Interviewer: The target is a bacterial colicin E3-like ribonuclease domain-containing protein: MPDGGGEDRKENPNKSESPTWKDKKMKNEGNGVKSTGKGKKKRFYDWDYTHNDIEVYDRNRRHLGSMNPTTGKMYKGPVKGRVLPK

The starting antibody Fv, numbered sequentially along each chain, is: VH: EVQLVQSGAEVKKPGESLKISCKGSGYSFDLTLMGWVRQMPGKGLEWMGDIKLVKLDTTYSEKFKVQVTISADKSISTAYLQWSSLKASDTAMYYCAREVDILLNLKDIYEAYWGQGTLVTVSS VL: DIVMTQTPLSLSVTPGQPASISCRSSQSLLDDSGDTYLHWYLQKPGQSPQLLIYKASNRFSGVPDRFSGSGSGTDFTLKISRVEAEDVGVYYCSQDYDDPDTFGQGTKVEIK

In silico complex, binder last:
């Protein structure tokens, strides 16, 4: 059966095709996690294979929302209790 | 499109309490924090502290952390700055400011928006 | 705290002439990803501060191209190529690299 939401959602790129994920500003943190910034501006990034988007976390590894992998803009808010494992 | 509207000017006496507000509008999915900045008459800008509106985490300048309380109500996108006991030396203009860092494959854009200021006058 | 030192503190400029303001930080504002957390604001008389230059060299939306920022590490410069009457006010550099955020002392720019 065709997906009824196709015209309202564009398919996100694969991780290897994501311009946002490949941006040089992101530093590798190991275990597939990337980061930017320092101090209160530090953010961690993890690829979400379910939606092909980027999960964003604060300096304390607490979820801040989801980021569009093509534009780099946040489009979802935080999920309560979600944390980025070490 | 982002607007920060602060509560009106206040004239108070030493020892009185005060709570001023900063209401934001035009919000999107951006990562944001709301900061408070003091400007004493004829002086420069001093960062007092901020609150991340998503998690309500606060950070204070050491100078201000015993003098004021920063809080927010996320349901109405409003941040607060509060004194339990005002002093004459608290006479100043107080600004709220919102910072957004829009990163990566867009232009490397930093945005900062400021409220109109709230003049607080404390005199006997 | 990161100390931000501006020079000069006051500047009187003939209209149409250039102006230059220096800002020095007590430690580097450059992170590992190449971002520099140094911003410039203008506070016109009777107004709230407004962002001019972010991350050392990027003009904010609507800012005229006579404004430019430069520098790296600890030494930063704001230049106005031709000062106009609307450019009067107090210019501040700021850092948000580390807690707490800090501002320079301000540079008052006047037309003579």
């Amino acid at each position: 059966m065709p997906d009824g939401g196709g015209e309202d959602r564009k398919e996100n790129p694969n991780k290897s095709e994501s311009p946002t994920w490949k941006d040089k500003k992101m530093k590798n943190e190991g275990n597939g996690v990337k980061s930017t910034g320092k101090g209160k501006k530090k953010r961690f990034y993890d690829w979400d294979y379910t939606h092909n988007d980027i999960e964003v976390y604060d300096r304390n590894r607490r979820h801040l929302g989801s980021m569009n992998p093509t534009t780099g803009k946040m489009y979802k808010g935080p999920v309560k209790g979600r944390v980025l494992p070490k | 499109e982002v607007q920060l509207v602060q509560s009106g000017a206040e004239v108070k006496k030493p020892g009185e309490s005060l709570k001023i507000s900063c209401k934001g509008s035009g919000y999107s999915f951006d990562l944001t924090l709301m900061g408070w900045v003091r400007q004493m008459p004829g002086k420069g800008l001093e960062w007092m502290g901020d609150i991340k509106l998503v998690k309500l985490d606060t950070t204070y300048s050491e100078k201000f952390k015993v003098q004021v309380t920063i809080s927010a109500d996320k349901s109405i996108s409003t941040a607060y700055l509060q004194w339990s006991s005002l002093k004459a030396s608290d006479t100043a203009m107080y600004y709220c400011a919102r910072e957004v860092d829009i990163l990566l494959n867009l232009k490397d854009i930093y945005e900062a928006y400021w409220g109109q200021g709230t003049l607080v006058t404390v005199s006997s | 705290d990161i100390v931000m030192t501006q020079t000069p503190l006051s500047l009187s400029v003939t209209p149409g002439q250039p102006a230059s303001i220096s800002c020095r930080s007590s430690q580097s504002l450059l992170d590992d990803s190449g971002d520099t957390y140094l911003h410039w604001y203008l506070q016109k008389p009777g107004q709230s501060p407004q962002l001019l230059i972010y991350k050392a060299s990027n003009r904010f939306s609507g800012v005229p191209d006579r404004f430019s920022g430069s520098g790296s590490g600890t030494d930063f410069t704001l230049k106005i190529s031709r000062v106009e009457a609307e450019d009067v006010g107090v210019y501040y550099c700021s850092q948000d690299y580390d807690d707490p955020d800090t501002f320079g002392q301000g540079t008052k720019v006047e037309i003579k």

Designer: All structures and binding effects here are computed by a model, not measured.

Interviewer: With H: and L: marking the heavy and light chains, and target residues unprefixed, what do H:L104Y and H:Y110R do?

Designer: Computed binding goes down from the start. In CDR-H3, H:Leu104 rests against Thr20, Asp23 and Met26, while H:Tyr110 grazes Lys41. The mutant cannot be placed reliably, so I can only infer that tyrosine crowds the first site or that arginine is repelled by the lysine.

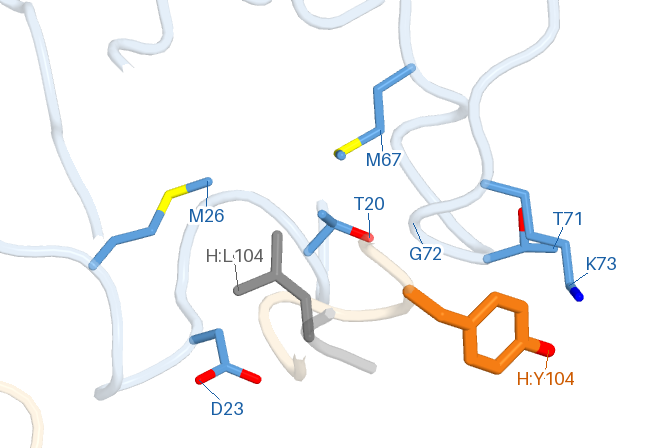
H:L104Y overlaid on the earlier pose, with the old side chain gray, the new one orange, and target residues including Thr20, Asp23 and Met26 blue. Dashes in these pictures mark polar contacts in a single prediction; the description keeps to bonds found in a majority of the models.

Interviewer: What about H:D108S alone?

Designer: It scores below the start. H:Asp108 in CDR-H3 forms a salt bridge with Lys25. The new pose is uncertain, but neutral serine cannot keep that charge pairing, which probably explains the drop.

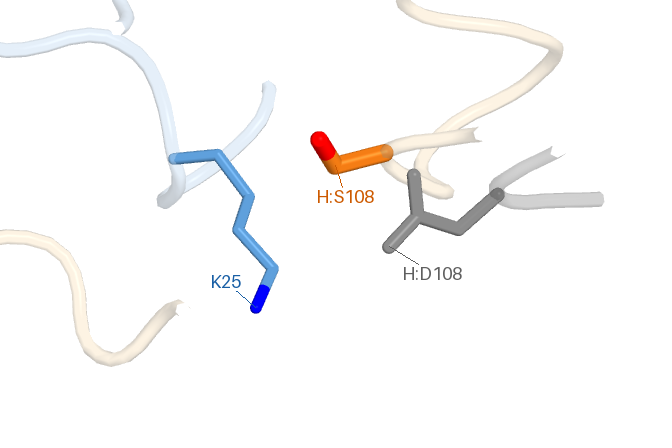
H:D108S beside target Lys25.

Interviewer: And H:L104I with L:S33N and L:Y37D?

Designer: The predicted effect is negative. Isoleucine moves the branch point of the side chain facing Thr20, Asp23 and Met26. In CDR-L1, L:Ser33 lies against Lys25, and L:Tyr37 skims Gly37 and Lys38. A poorer fit is plausible, but without a dependable structure the cause stays open.

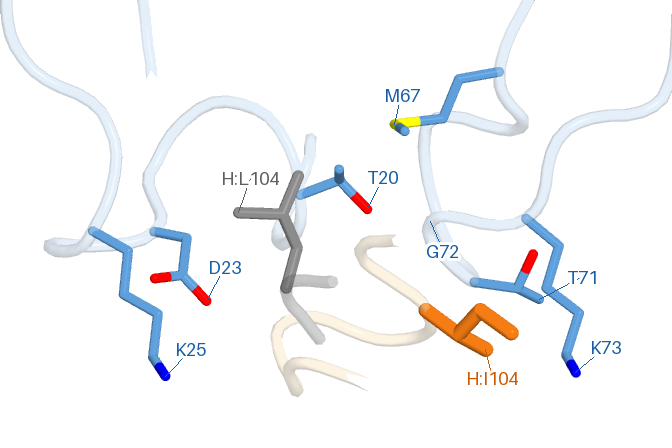
H:L104I overlaid on the earlier pose, near target Thr20, Asp23 and Met67.

Interviewer: How does the mutant with H:D50S, H:E99S and L:Y37A fare?

Designer: It is predicted to bind more weakly. H:Asp50 in CDR-H2 pairs with Lys40, and H:Glu99 in CDR-H3 with Lys41. The new contacts are unresolved, but removing both acids from neighbouring lysines seems a likelier cause than trimming the marginal tyrosine.

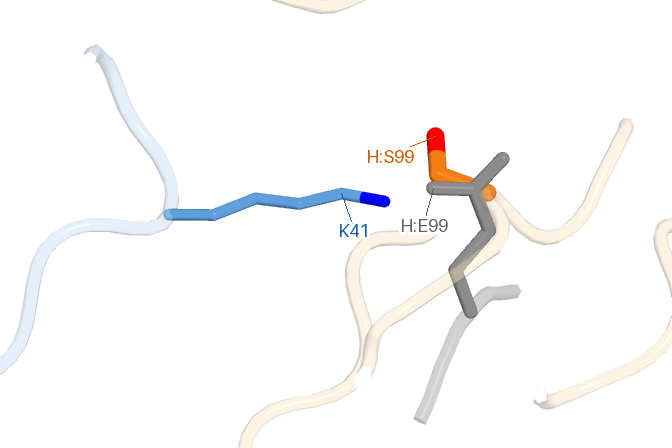
H:E99S beside target Lys41.

Interviewer: What happens with H:L104R, H:N105T and L:S33W?

Designer: Computed binding falls, and no trustworthy pose emerges. Arginine puts a charge where leucine meets Met26, tryptophan adds bulk by Lys25, and threonine replaces an asparagine that only brushes Thr71. Tyrosine, isoleucine and arginine at this leucine all accompany losses, though never as lone edits.

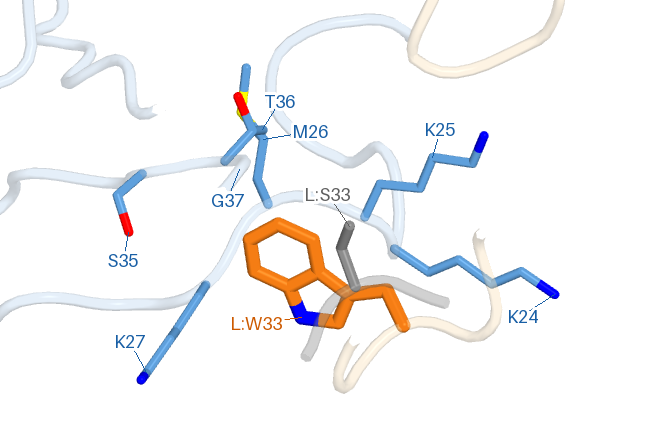
L:S33W among target Lys24, Lys25, Met26 and Lys27.

Interviewer: And H:T59I, H:D101S and L:Y97S?

Designer: This mutant scores about level with the start, which remains the best design so far. H:Thr59 and H:Asp101 hardly reach Arg59 and Arg43, respectively, so they may have little to lose. L:Tyr97 in CDR-L3 does lean on Lys38, and the uncertain pose leaves unexplained why losing its ring brings no net cost.

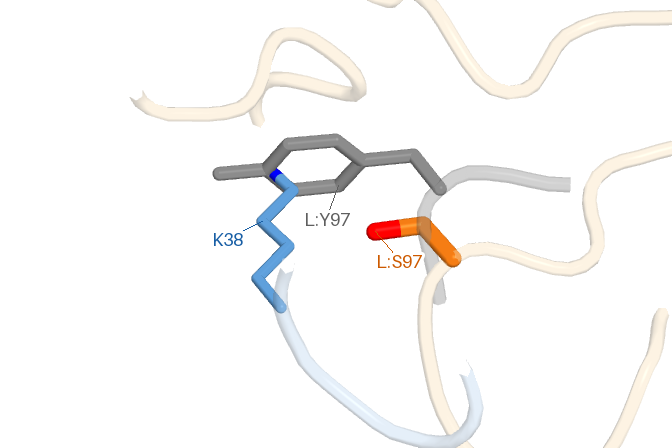
L:Y97S beside target Lys38.

Interviewer: What does H:K52F do?

Designer: Computed binding goes up. H:Lys52 in CDR-H2 sits close to Arg59, positive against positive, whereas phenylalanine packs against Leu64. The edit probably both relieves repulsion and adds hydrophobic contact. It is carried forward.

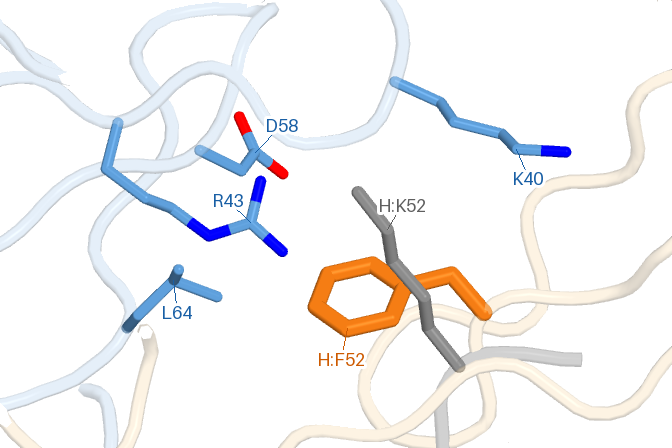
H:K52F with target Lys40, Arg43, Asp58 and Leu64.

Interviewer: On that background, what about H:D57L, L:Y37H and L:D101Q?

Designer: The mutant scores far below the best design so far. H:Asp57, although near the like-charged Asp58, makes a salt bridge to Arg62, and L:Asp101 makes one to Lys40. L:Tyr37 merely grazes Gly37. With no reliable new structure, my inference is that the missing charge pairs matter most.

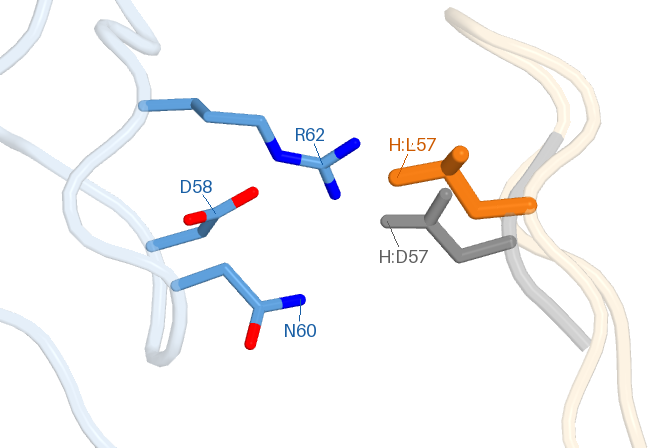
H:D57L overlaid on the earlier pose, near target Asp58, Asn60 and Arg62.

Interviewer: How about H:L106G, H:D108S and L:P100S?

Designer: This mutant is predicted to bind much more tightly, and all three edits are kept. H:Leu106 lies against Met26 and Met67, while glycine instead makes a backbone hydrogen bond to Asp23. H:Ser108 gives up the Lys25 salt bridge, and neither L:Pro100 nor its replacement holds a steady contact. Elsewhere, H:Phe29 gains contact with Met74, H:Leu103 with Met26, and L:Asp31 with Lys38. Glycine's flexibility may let CDR-H3 settle differently. Since H:D108S alone is unfavorable in the starting design, its partners probably supply the gain, but neither is isolated.

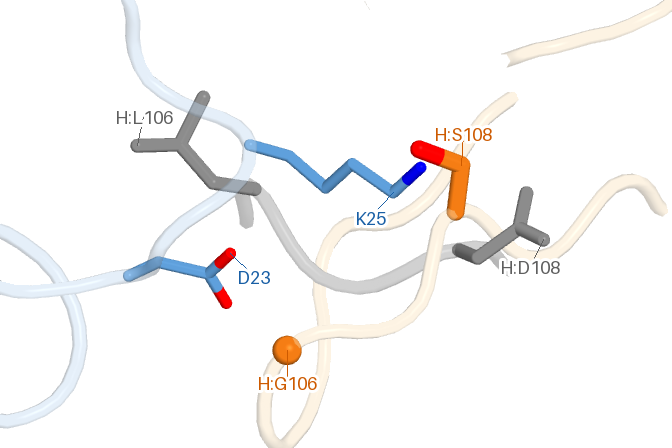
H:L106G and H:D108S near target Asp23 and Lys25, with the old binder overlaid on the new pose.

Interviewer: What is the effect of H:L103K?

Designer: Computed binding drops sharply. H:Leu103 nestles against Asp23, Met26 and Thr36, and lysine keeps only Thr36. It forms no salt bridge with Asp23, so the edit seems to trade useful packing for a poorly compensated charge on a lysine-rich surface.

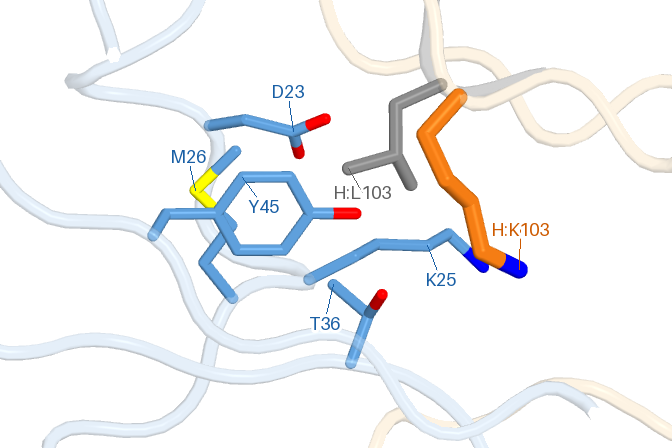
H:L103K with target Asp23, Met26 and Thr36.

Interviewer: And H:V54T?

Designer: It scores below the best design so far. H:Val54 in CDR-H2 touches both Leu64 and Pro78. Threonine retains only Leu64, and H:Phe29 also loses Met74 and Gly77. The two side chains are similar in shape, so swapping a methyl for a hydroxyl on a nonpolar patch is the likely cost.

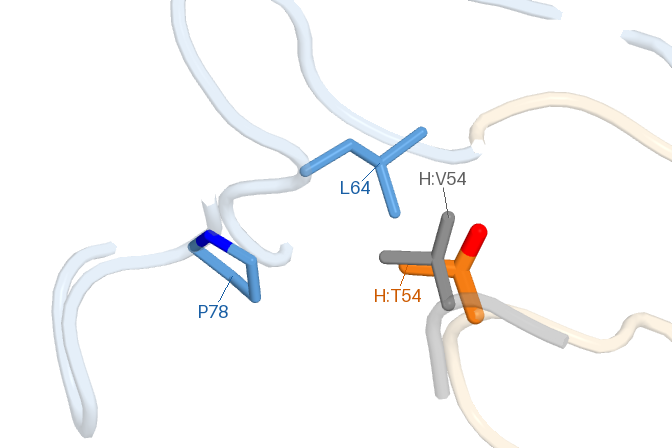
H:V54T beside target Leu64 and Pro78.

Interviewer: What do H:D30T and H:L33Y do in CDR-H1?

Designer: The predicted effect is neutral, and neither is kept. H:Asp30 has no lasting contact, nor does threonine there. Tyrosine preserves leucine's packing against Lys40 and Lys41 and adds a hydrogen bond to the Lys40 backbone. However, the salt bridge from L:Asp101 to that lysine disappears, so gain and loss may cancel.

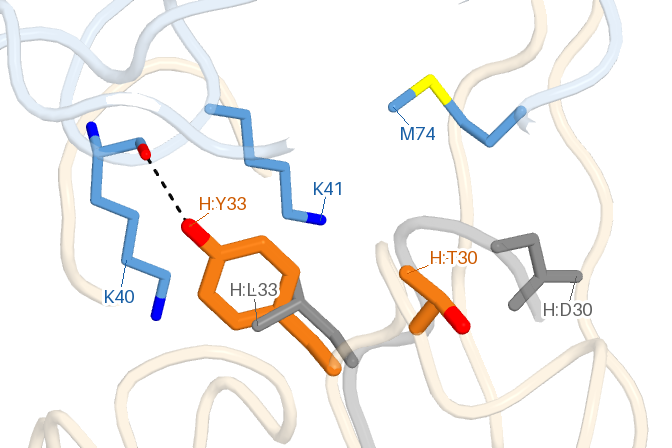
H:L33Y and H:D30T with target Lys40, Lys41 and Met74.

Interviewer: How does H:L103N compare?

Designer: It is predicted to bind more weakly than the best design so far. Leucine's packing against Asp23, Met26 and Thr36 gives way to faint contact with Asp23 and Lys25. H:Leu104 picks up Asp23, Met26 and Met67, while L:Asp31 loses Lys38. The neighbouring leucine may partly cover for the polar asparagine, softening the loss relative to lysine.

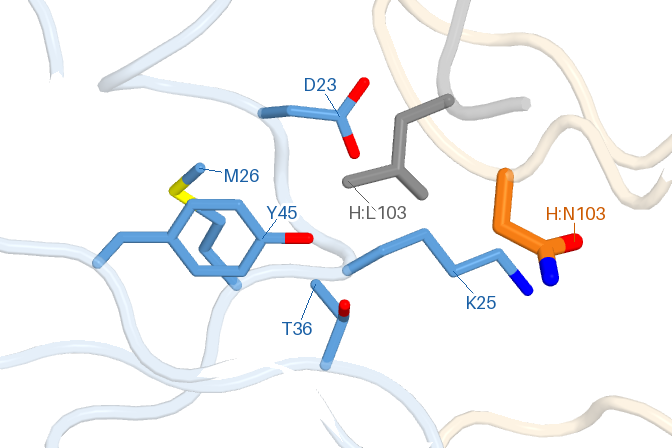
H:L103N with target Asp23, Lys25, Met26 and Thr36.

Interviewer: What about H:T32I with L:S33E?

Designer: The pair scores above the best design so far, and both are carried forward. L:Ser33 touches Lys27 in this background. Glutamate keeps that contact, lies along Lys25 and makes a backbone hydrogen bond to it. An acid should suit these lysines, although no salt bridge appears. Neither H:Thr32 nor its replacement steadily touches the target, so the contacts point to L:S33E without excluding an indirect contribution from H:T32I.

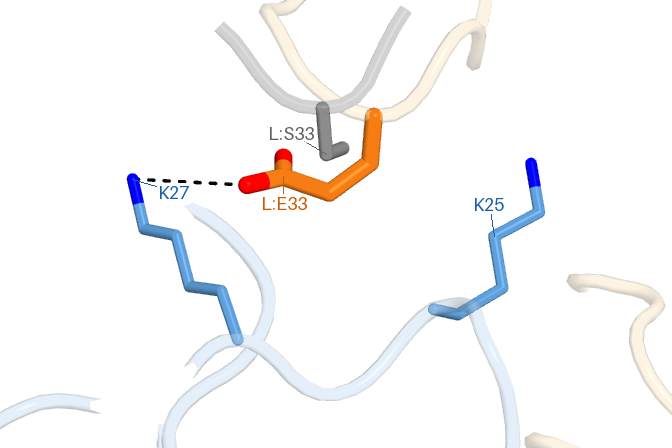
L:S33E beside target Lys25 and Lys27.

Interviewer: And L:D96R with L:D99E in CDR-L3?

Designer: The predicted effect is strongly negative. L:Asp96 pairs with Lys41, while L:Asp99 pairs with Arg59 and hydrogen-bonds to Lys40. The mutant's placement is unclear. Reversing the charge beside Lys41 is the obvious suspect, but the longer glutamate could also upset the hydrogen bonds.

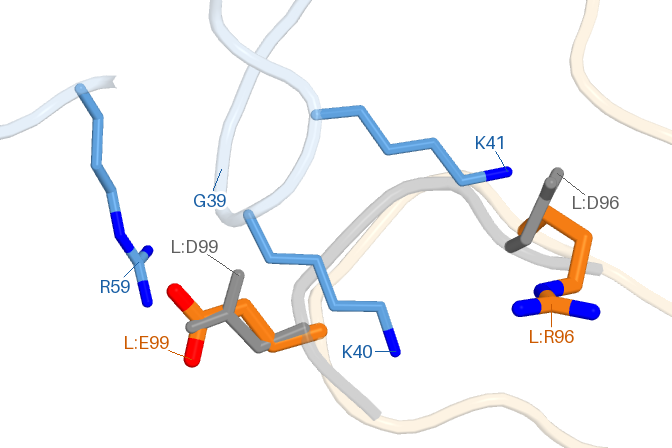
L:D99E and L:D96R overlaid on the earlier pose, near target Lys40, Lys41 and Arg59.

Interviewer: What comes of H:F29I and H:L103P?

Designer: Computed binding goes down steeply. H:Phe29 spans Met74, Tyr75, Lys76 and Gly77, and isoleucine misses Gly77. H:Leu103, now against Asp23, Lys25 and Met26, becomes a proline that only skims Asp23, Thr36 and Tyr45. L:Glu33 loses its hydrogen bond, and new packing by H:Asp50 and H:Thr59 against Lys40 apparently cannot compensate. Given the lysine and asparagine results, I suspect the proline, though the two edits are not separated.

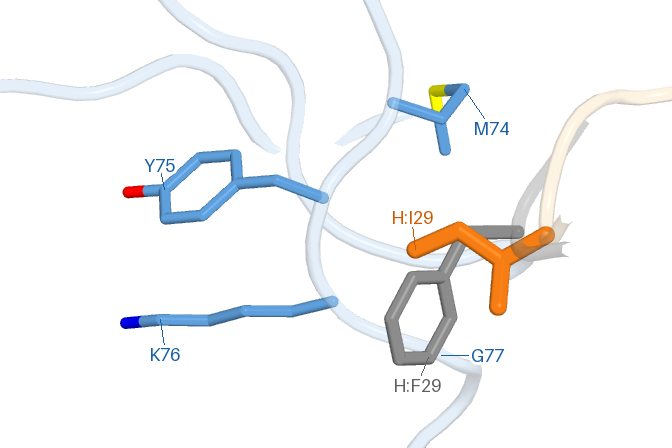
H:F29I along target Met74, Tyr75, Lys76 and Gly77.

Interviewer: And L:D31T with L:Y97H?

Designer: Computed binding is essentially unchanged, so neither is kept. Histidine rests on Lys38 as tyrosine does, and threonine, like aspartate, stays at the fringe of that lysine. H:Asp30 gains a salt bridge to Lys73, H:Asp50 packs against Lys40 and H:Leu104 against Thr71, but L:Glu33 loses its hydrogen bond to Lys25. These shifts may offset one another.

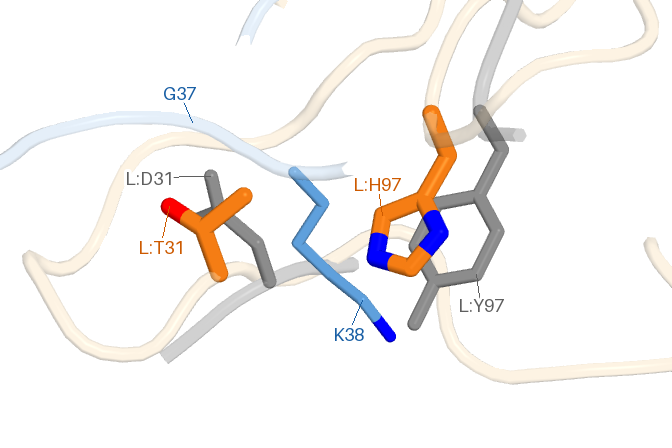
L:Y97H and L:D31T beside target Gly37 and Lys38.

Interviewer: Which design ranks highest overall?

Designer: The one carrying H:T32I, H:K52F, H:L106G, H:D108S, L:S33E and L:P100S. It is predicted to bind far more tightly than the start, with a confidently modelled interface. Its sequence is: VH: EVQLVQSGAEVKKPGESLKISCKGSGYSFDLILMGWVRQMPGKGLEWMGDIFLVKLDTTYSEKFKVQVTISADKSISTAYLQWSSLKASDTAMYYCAREVDILLNGKSIYEAYWGQGTLVTVSS VL: DIVMTQTPLSLSVTPGQPASISCRSSQSLLDDEGDTYLHWYLQKPGQSPQLLIYKASNRFSGVPDRFSGSGSGTDFTLKISRVEAEDVGVYYCSQDYDDSDTFGQGTKVEIK

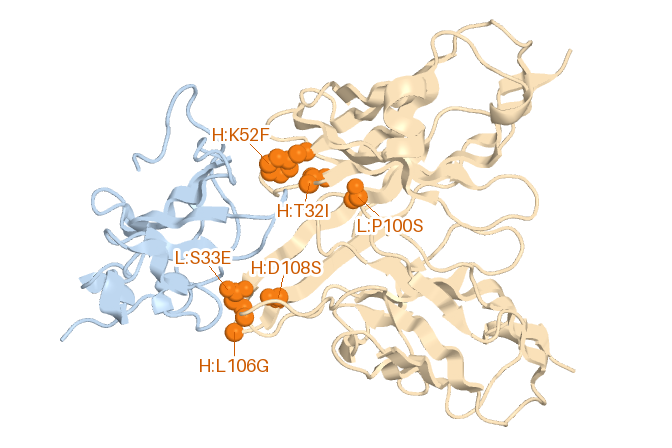
The whole final complex, with the target pale blue, the binder pale orange and side chains that differ from the start as orange spheres.

Interviewer: So what does this target want from a binder?

Designer: The predictions favor acids facing its lysines and arginines: H:Asp50 and L:Asp101 at Lys40, L:Asp96 and H:Asp101 at Lys41, L:Asp99 at Arg59, H:Asp57 at Arg62, and L:Asp35 and L:Glu33 by Lys25. Most evidence for these comes from modelled contacts and combined edits, so the pattern is firmer than any one pairing.

They also favor hydrophobic side chains on the nonpolar patches. Single edits support H:Phe52 on Leu64, H:Val54 on Leu64 and Pro78, and H:Leu103 by Met26, while H:Phe29 and H:Leu31 cover Met74 in the model. In CDR-H3, the favored arrangement includes a small, flexible H:Gly106 whose backbone reaches Asp23. L:Tyr97 looks more tolerant of change.

The predictions argue against putting positive charges near Lys41 or Arg59, stripping several paired acids at once, and making H:Val54 or H:Leu103 polar. An added hydrogen bond may bring no computed gain if an existing salt bridge is lost along with it.